The target is a LuxR-type helix-turn-helix domain protein from a Planctomycetota bacterium, and the binder is a 116-residue nanobody, numbered sequentially along its chain. Every structure and binding effect here is computed rather than measured.

Target: MSQSPIDLTVSQNEIRLTPPRAVLLNKRQWSYLKKRYHMTPREIQIAQLVCQGLANEEIAKRLKIKNGTVKTHVRNLYRKLWVHNKISMLLRFVEDTNGLLDKSAV

Starting nanobody: EVQLQASGGGLVQAGGSLRLSCAASRSLSGIFSSGWYRQAPGKQRELVASINDRGNTNYPDSVKGRFAISRDNAENTVYLQMNSLKPEDTAVYYCNTVDSSFREFWGQGTQVTVSS

In silico complex, binder last:
């Protein structure tokens, strides 16, 4: 048997995956973004968790705050970053920090 | 050493206006971003206006439509026009500027008191 005509429903059955653990941006890059956009400490925390792939409900649980509060912080981040969704937020962060990889991470 | 001087505060009646100024003591290498923050007694410092090198401004809902930030790059000065002031706006106002070399500077603050 070849794998190519394989029953897609069987081979793609759900596997429970944990969120990725990779760190997208380092401490220096977060300091730069904070200064560029005047982000608050809470907004930094939330942006970092967004960059870890967490949904608003997961962020609320992690930070022990209400989901509505997370939504407010995310809306403020969108306004500060001139974006409309989390994917664009991450892209903005990468775009803004791209040149900092040639400098000391500290 | 560059220091920022915030001025223009004072006592004003509710509904009134004030204009704050934030000037550098020496020339900066340029303004990358600037912000005005306020802190009332017992409260955390909060951003009330910011402006970046592209001219984009941001305001929290509590002051949007009432406050306007602007800058004069030739004078390295940042302004905050505050209209329709409310007693809740009473605070010490601090300016912050990040220059083109990404050095961060803070002003010493100016008191704004809004009486009802």
């Amino acid at each position: 048997m070849s794998q190519s005509p394989i029953d897609l429903t069987v081979s793609q059955n759900e596997i429970r995956l944990t969120p990725p653990r990779a760190v997208l941006l380092n401490k220096r890059q977060w300091s730069y973004l904070k200064k560029r956009y005047h982000m608050t400490p809470r907004e930094i925390q939330i942006a970092q968790l967004v960059c870890q792939g967490l949904a608003n409900e997961e962020i609320a649980k992690r930070l022990k705050i209400k989901n509505g509060t997370v939504k407010t912080h995310v809306r403020n981040l969108y306004r500060k970053l001139w974006v409309h969704n989390k994917i664009s937020m991450l892209l903005r962060f990468v775009e803004d920090t791209n040149g900092l990889l040639d400098k000391s991470a500290v | 050493e560059v220091q920022l001087q915030a001025s223009g505060g004072g006592l004003v009646q509710a509904g009134g206006s004030l204009r704050l100024s934030c000037a550098a003591s020496r020339s900066l290498s340029g303004i990358f971003s600037s912000g005005w923050y306020r802190q009332a007694p017992g409260k955390q410092r909060e951003l009330v206006a910011s402006i970046n090198d592209r001219g984009n401004t941001n305001y929290p809902d509590s002051v949007k439509g009432r406050f306007a930030i602007s800058r004069d790059n030739a004078e390295n000065t940042v302004y905050l026009q505050m209209n329709s002031l409310k007693p809740e706006d009473t605070a010490v106002y601090y300016c912050n500027t990040v220059d083109s070399s990404f050095r961060e500077f803070w002003g010493q603050g100016t008191q704004v008191t809004v009486s009802s």

The target's site includes helical residues Tyr32, Lys35, Arg36, Arg79 and Lys80, and loop residues His38 and Trp82. Each mutant changes the nanobody and is compared with the baseline, the best design so far.

Problem: Is Arg54His a help, a hindrance, or neither?

Solution: A large predicted hindrance. In CDR2, Arg54 sits near the target's Arg36, so removing its positive charge might seem attractive. Yet the shorter, mostly neutral histidine leaves no reliable binding pose, which the contacts do not explain.

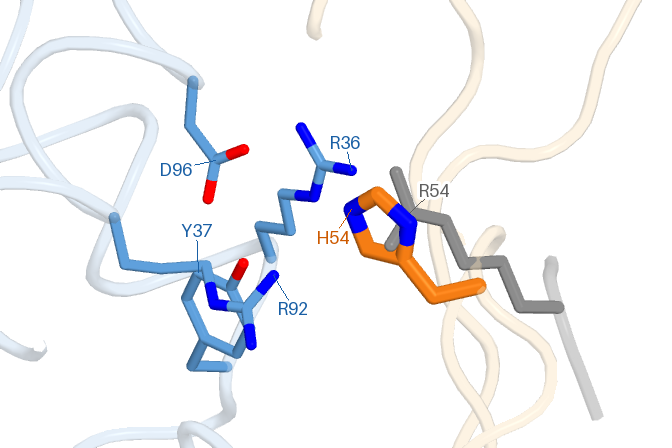
Arg54His near target Arg36 and Asp96, with the old side chain gray, the new one orange and target residues blue. In every panel, a dashed line is a polar contact in that particular model; the text follows the consensus of the predictions, so the two can differ.

Problem: Is Phe102Tyr deleterious to binding?

Solution: No, it is predicted to be advantageous, and it joins the baseline. Both CDR3 rings rest against the target's Tyr32, and both residues hydrogen-bond through their backbone to its Lys35. The added hydroxyl makes no evident new contact, so the source of the gain is unclear.

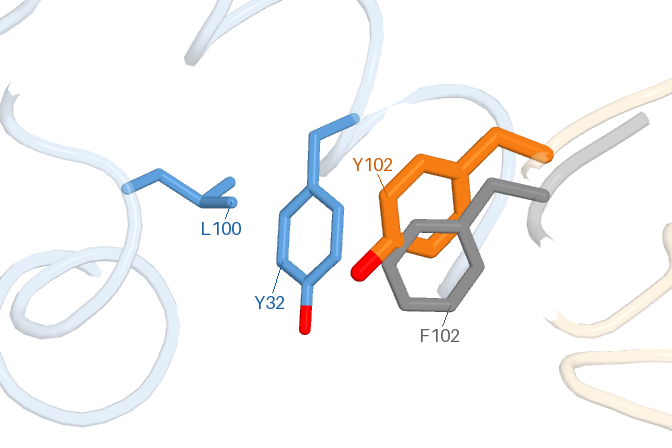
Phe102Tyr with target Tyr32 and Leu100.

Problem: Would Asp53Thr leave the nanobody binding any differently?

Solution: Yes, far more weakly in the model. Asp53 in CDR2 forms a salt bridge with the target's Arg36. Neutral, branched threonine cannot replace that charge pairing, which may be why no convincing complex emerges.

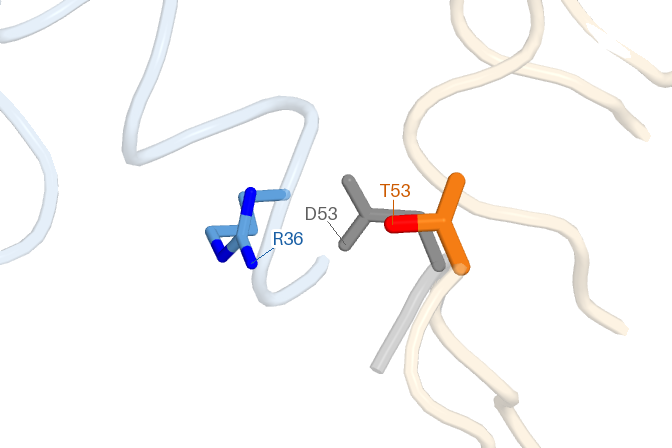
Asp53Thr placed on the baseline's pose, with target Arg36.

Problem: Would Asp53Ser be worth keeping?

Solution: No, predicted binding declines steeply, again without a dependable pose. Serine is small and unbranched, so threonine's shape is probably not the main issue. Both substitutions remove the negative charge facing the target's Arg36.

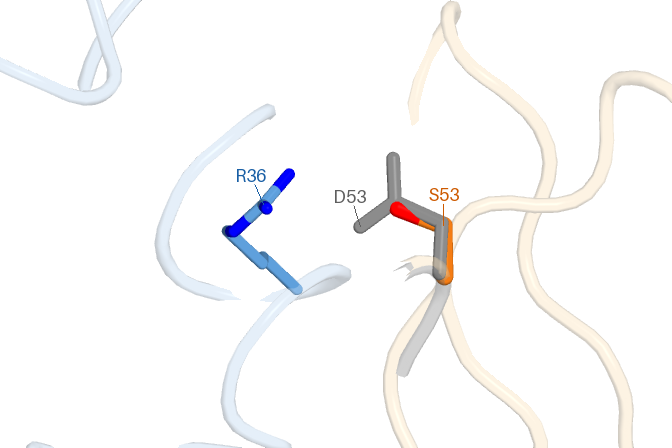
Asp53Ser placed on the baseline's pose, with target Arg36.

Problem: Is binding enhanced by Gly35Gln?

Solution: No, it is predicted to be greatly diminished. Gly35 in CDR1 only grazes the target's His38, and with glutamine the model cannot place the nanobody reliably. There may be no room here for a long side chain.

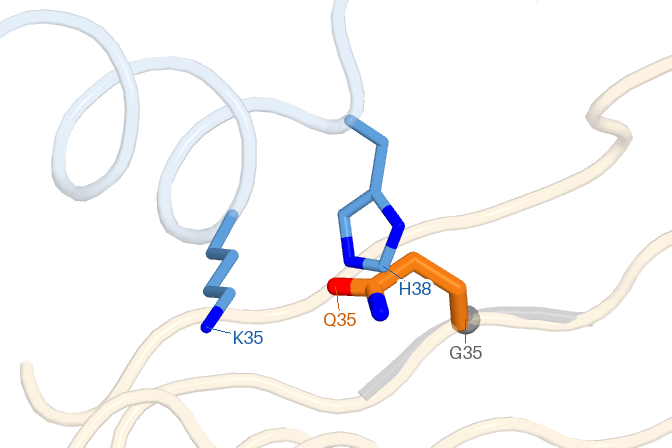
Gly35Gln placed on the baseline's pose, with target Lys35 and His38.

Problem: Does Asn58Arg do anything to binding?

Solution: Yes, it sharply weakens modelled binding. Asn58 in CDR2 hydrogen-bonds to the target's Arg79, including its backbone, and lies against Arg79 and Lys80. Arginine gives no trustworthy pose, plausibly because it forces a long, positive side chain against two others.

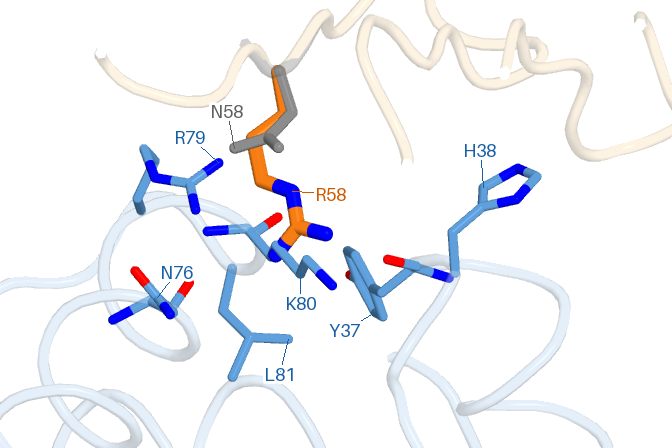
Asn58Arg placed on the baseline's pose, with target Arg79, Lys80 and their neighbors.

Problem: What is the verdict on Gly35Ser?

Solution: A major hindrance, by prediction. Glycine's glancing contact with the target's His38 gives way to an uncertain pose. Since small serine fares badly, as glutamine does, this position may need either no side chain at all or glycine's backbone freedom.

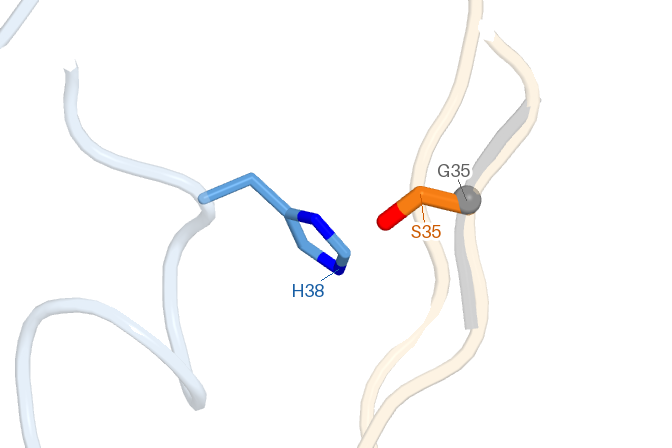
Gly35Ser placed on the baseline's pose, with target His38.

Problem: Does Phe32Tyr harm binding?

Solution: Yes, it is predicted to be deleterious, though less drastically. Phe32 in CDR1 nestles against the target's Tyr32 and Arg36, whereas tyrosine only brushes them. The nanobody also loses hydrogen bonds from Ser33 to the backbone of target Lys35, and from its Ser34 backbone to target His38. The extra hydroxyl seems to unseat this stretch of the loop.

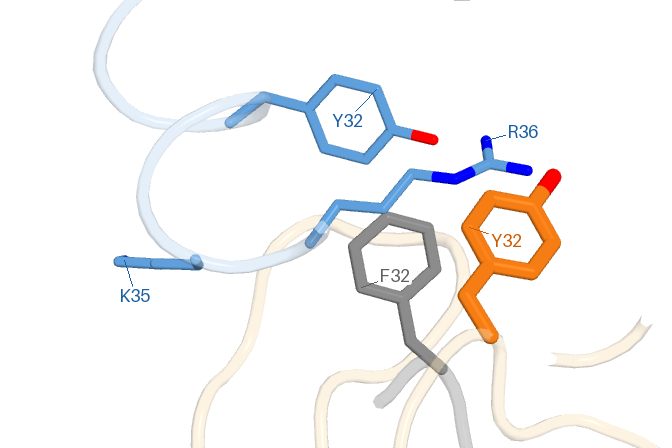
Phe32Tyr with target Tyr32, Lys35 and Arg36.

Problem: Would the nanobody bind differently with Asn56Asp?

Solution: Yes, more strongly in the model, and the substitution is carried forward. Although this CDR2 position touches the target's Trp82 in the starting design, neither the baseline's asparagine nor the new aspartate holds a steady contact. Nearby, Arg54 gains a hydrogen bond to the target's Tyr37. The benefit may be indirect, or may reflect negative charge suiting a positive site.

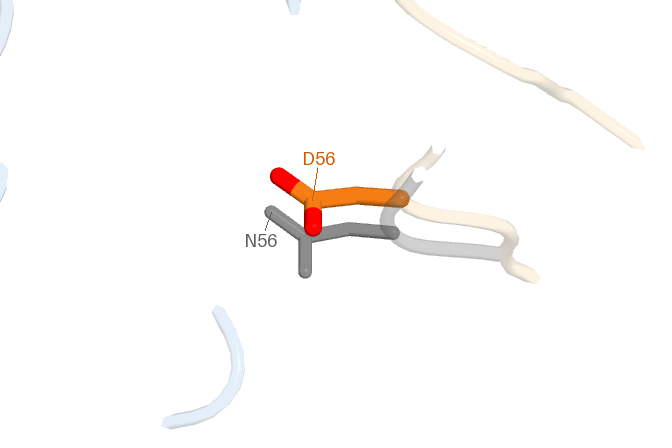
Asn56Asp, with no target residue close enough to be drawn.

Problem: If Ser33Gln were adopted, would it be worth keeping?

Solution: No, computed binding falls heavily and no credible pose remains. Ser33 in CDR1 hydrogen-bonds to the backbone of the target's Lys35. Glutamine can form hydrogen bonds too, but is probably too long for such a close approach.

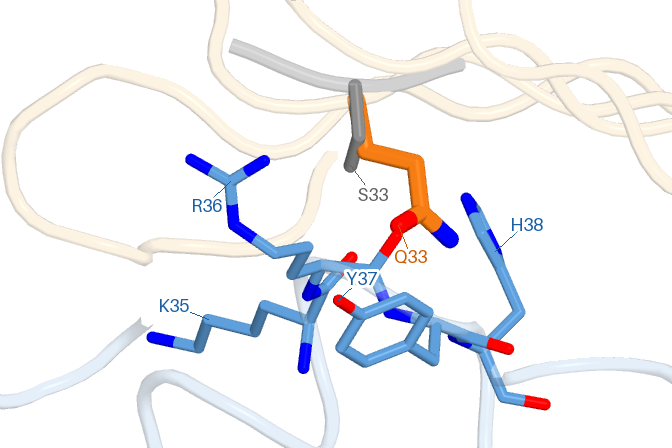
Ser33Gln placed on the baseline's pose, with target Lys35, Arg36, Tyr37 and His38.

Problem: Does Asn52Ala enhance binding?

Solution: Yes, predicted binding is enhanced, making this mutant the baseline. Asn52 in CDR2 hardly reaches the target's Arg36, yet the smaller alanine sits against it. Asp56 now gains a salt bridge to Arg36, while Arg54 loses its hydrogen bond to target Tyr37. Trimming the side chain may let the loop close around Arg36.

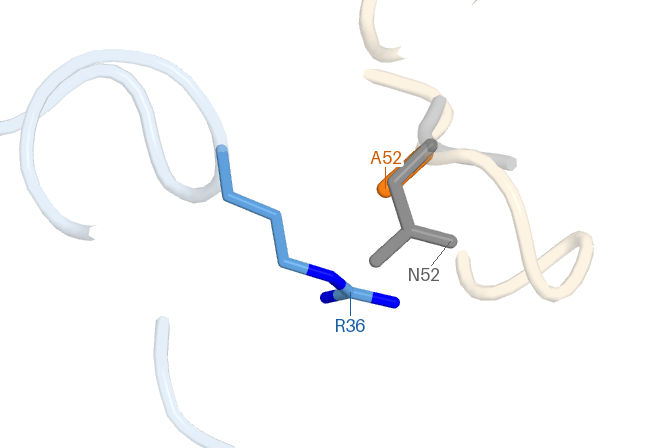
Asn52Ala with target Arg36.

Problem: Does Ser34Thr affect binding at all?

Solution: Yes, it is expected to weaken it greatly. Ser34 in CDR1 hydrogen-bonds through its backbone to the target's His38. Threonine has the same backbone atoms, yet yields no reliable pose, suggesting that even an extra methyl crowds or distorts the loop.

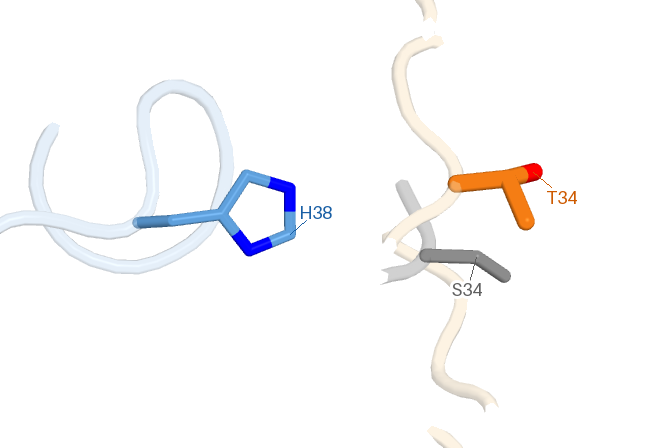
Ser34Thr with target His38.

Problem: Does Tyr59Arg help, hinder, or do neither?

Solution: It hinders severely in the model, leaving the pose unresolved. Tyr59 in CDR2 makes only faint contact with the target's Arg79 in this baseline, too little to explain the drop. Repulsion between the arginines, or lost support for the nanobody's own fold, could contribute.

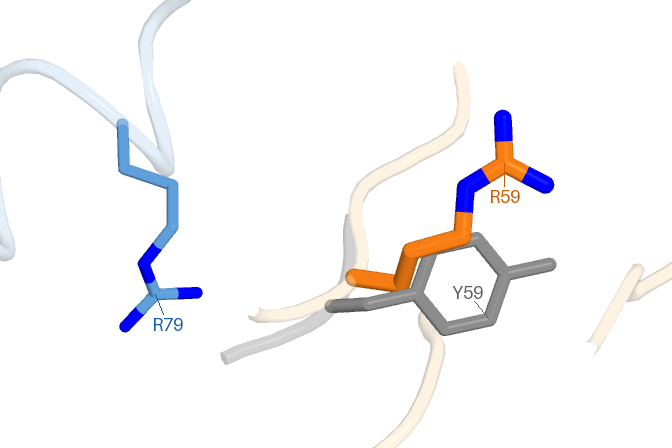
Tyr59Arg with target Arg79.

Problem: Is Val98Glu detrimental to binding?

Solution: Yes, the predicted damage is large. Val98 in CDR3 presses against the target's Lys35. Glutamate might in principle pair with that lysine, but no convincing complex results. The position likely needs compact, nonpolar contact with the lysine's hydrocarbon stem.

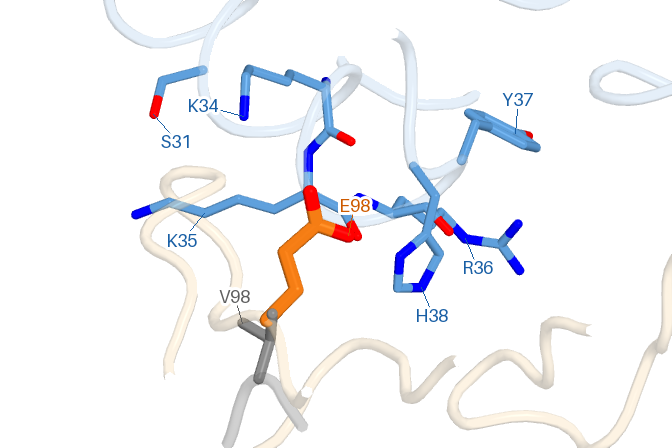
Val98Glu placed on the baseline's pose, with target Lys35 and its neighbors.

Problem: Would Ser33Gln change binding now that the baseline carries Ala52?

Solution: Yes, it is again predicted to be far weaker, with no dependable pose. Ser33 now hydrogen-bonds to the target's His38 and to the backbones of Lys35 and Arg36, and also leans on Arg36. The repeated outcome supports the idea of a tight space suited to a short hydroxyl side chain.

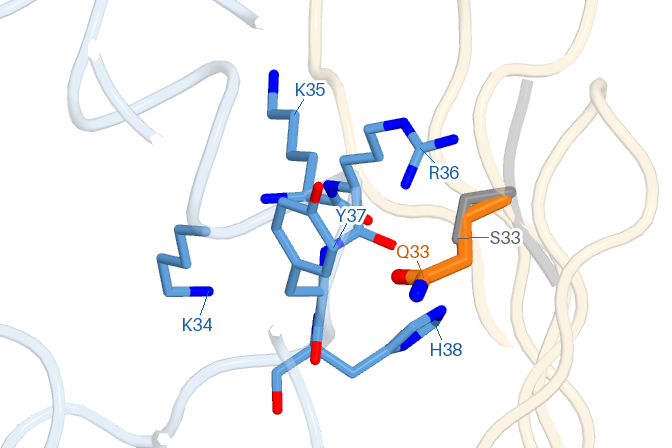
Ser33Gln placed on the updated baseline's pose, with target Lys35, Arg36 and His38 among the residues drawn.

Problem: Is Ser34Gln worth adopting?

Solution: No, modelled binding declines sharply. Serine's backbone hydrogen bond to the target's His38 gives way to an uncertain pose. Branched threonine and long glutamine both exceed serine in size, so limited room is a reasonable inference.

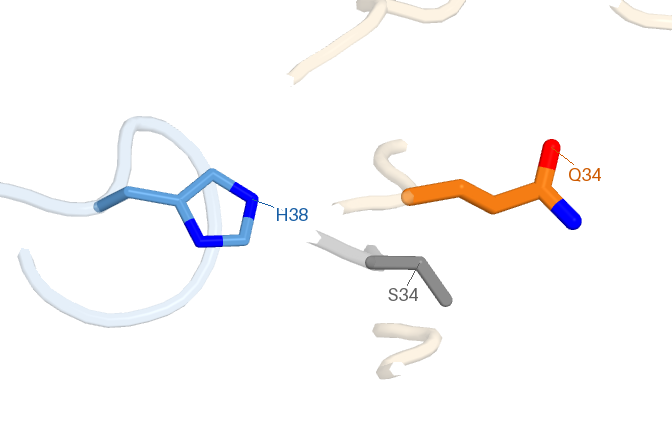
Ser34Gln with target His38.

The best design overall is Asn52Ala+Asn56Asp+Phe102Tyr. It has a confidently modelled interface and is predicted to bind far better than the starting nanobody.

Final nanobody: EVQLQASGGGLVQAGGSLRLSCAASRSLSGIFSSGWYRQAPGKQRELVASIADRGDTNYPDSVKGRFAISRDNAENTVYLQMNSLKPEDTAVYYCNTVDSSYREFWGQGTQVTVSS

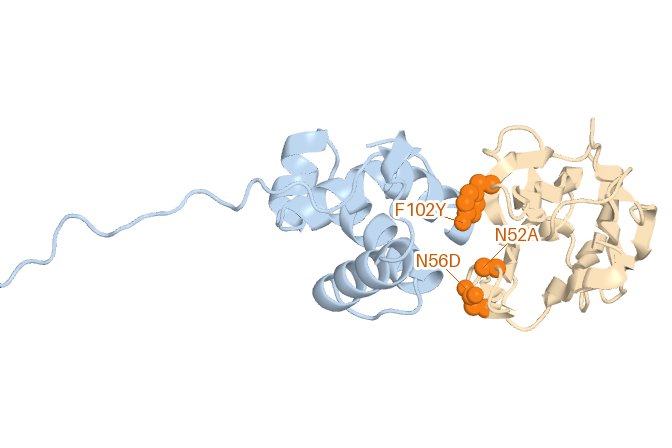
The whole final complex, with the target pale blue, the nanobody pale orange and the side chains that differ from the start as orange spheres.

So what does this target want? The predictions favor surrounding its Arg36 with the nanobody's acidic Asp53 and Asp56, small Ala52 and aromatic Phe32. They favor small CDR1 residues, Ser33, Ser34 and Gly35, beside the target's stretch from Lys35 to His38. In CDR3, they favor nonpolar Val98 against target Lys35 and Tyr102 against target Tyr32.

Neutral Asn58 suits the target's Arg79 and Lys80, and Arg54 is worth retaining, as it pairs with target Asp96 in the final model. The nanobody's Tyr37, Leu47 and Ser50 cradle target His38, its Thr57 backbone bonds to Trp82, and its Asp61 pairs with Arg75, though no mutant tests these positions.

The predictions argue against enlarging nanobody positions 33 to 35, adding a hydroxyl at 32, neutralizing 53, or placing arginine at 58 or 59. Negative charge appears useful around the target's Arg36, but not as a replacement for the nanobody's Val98.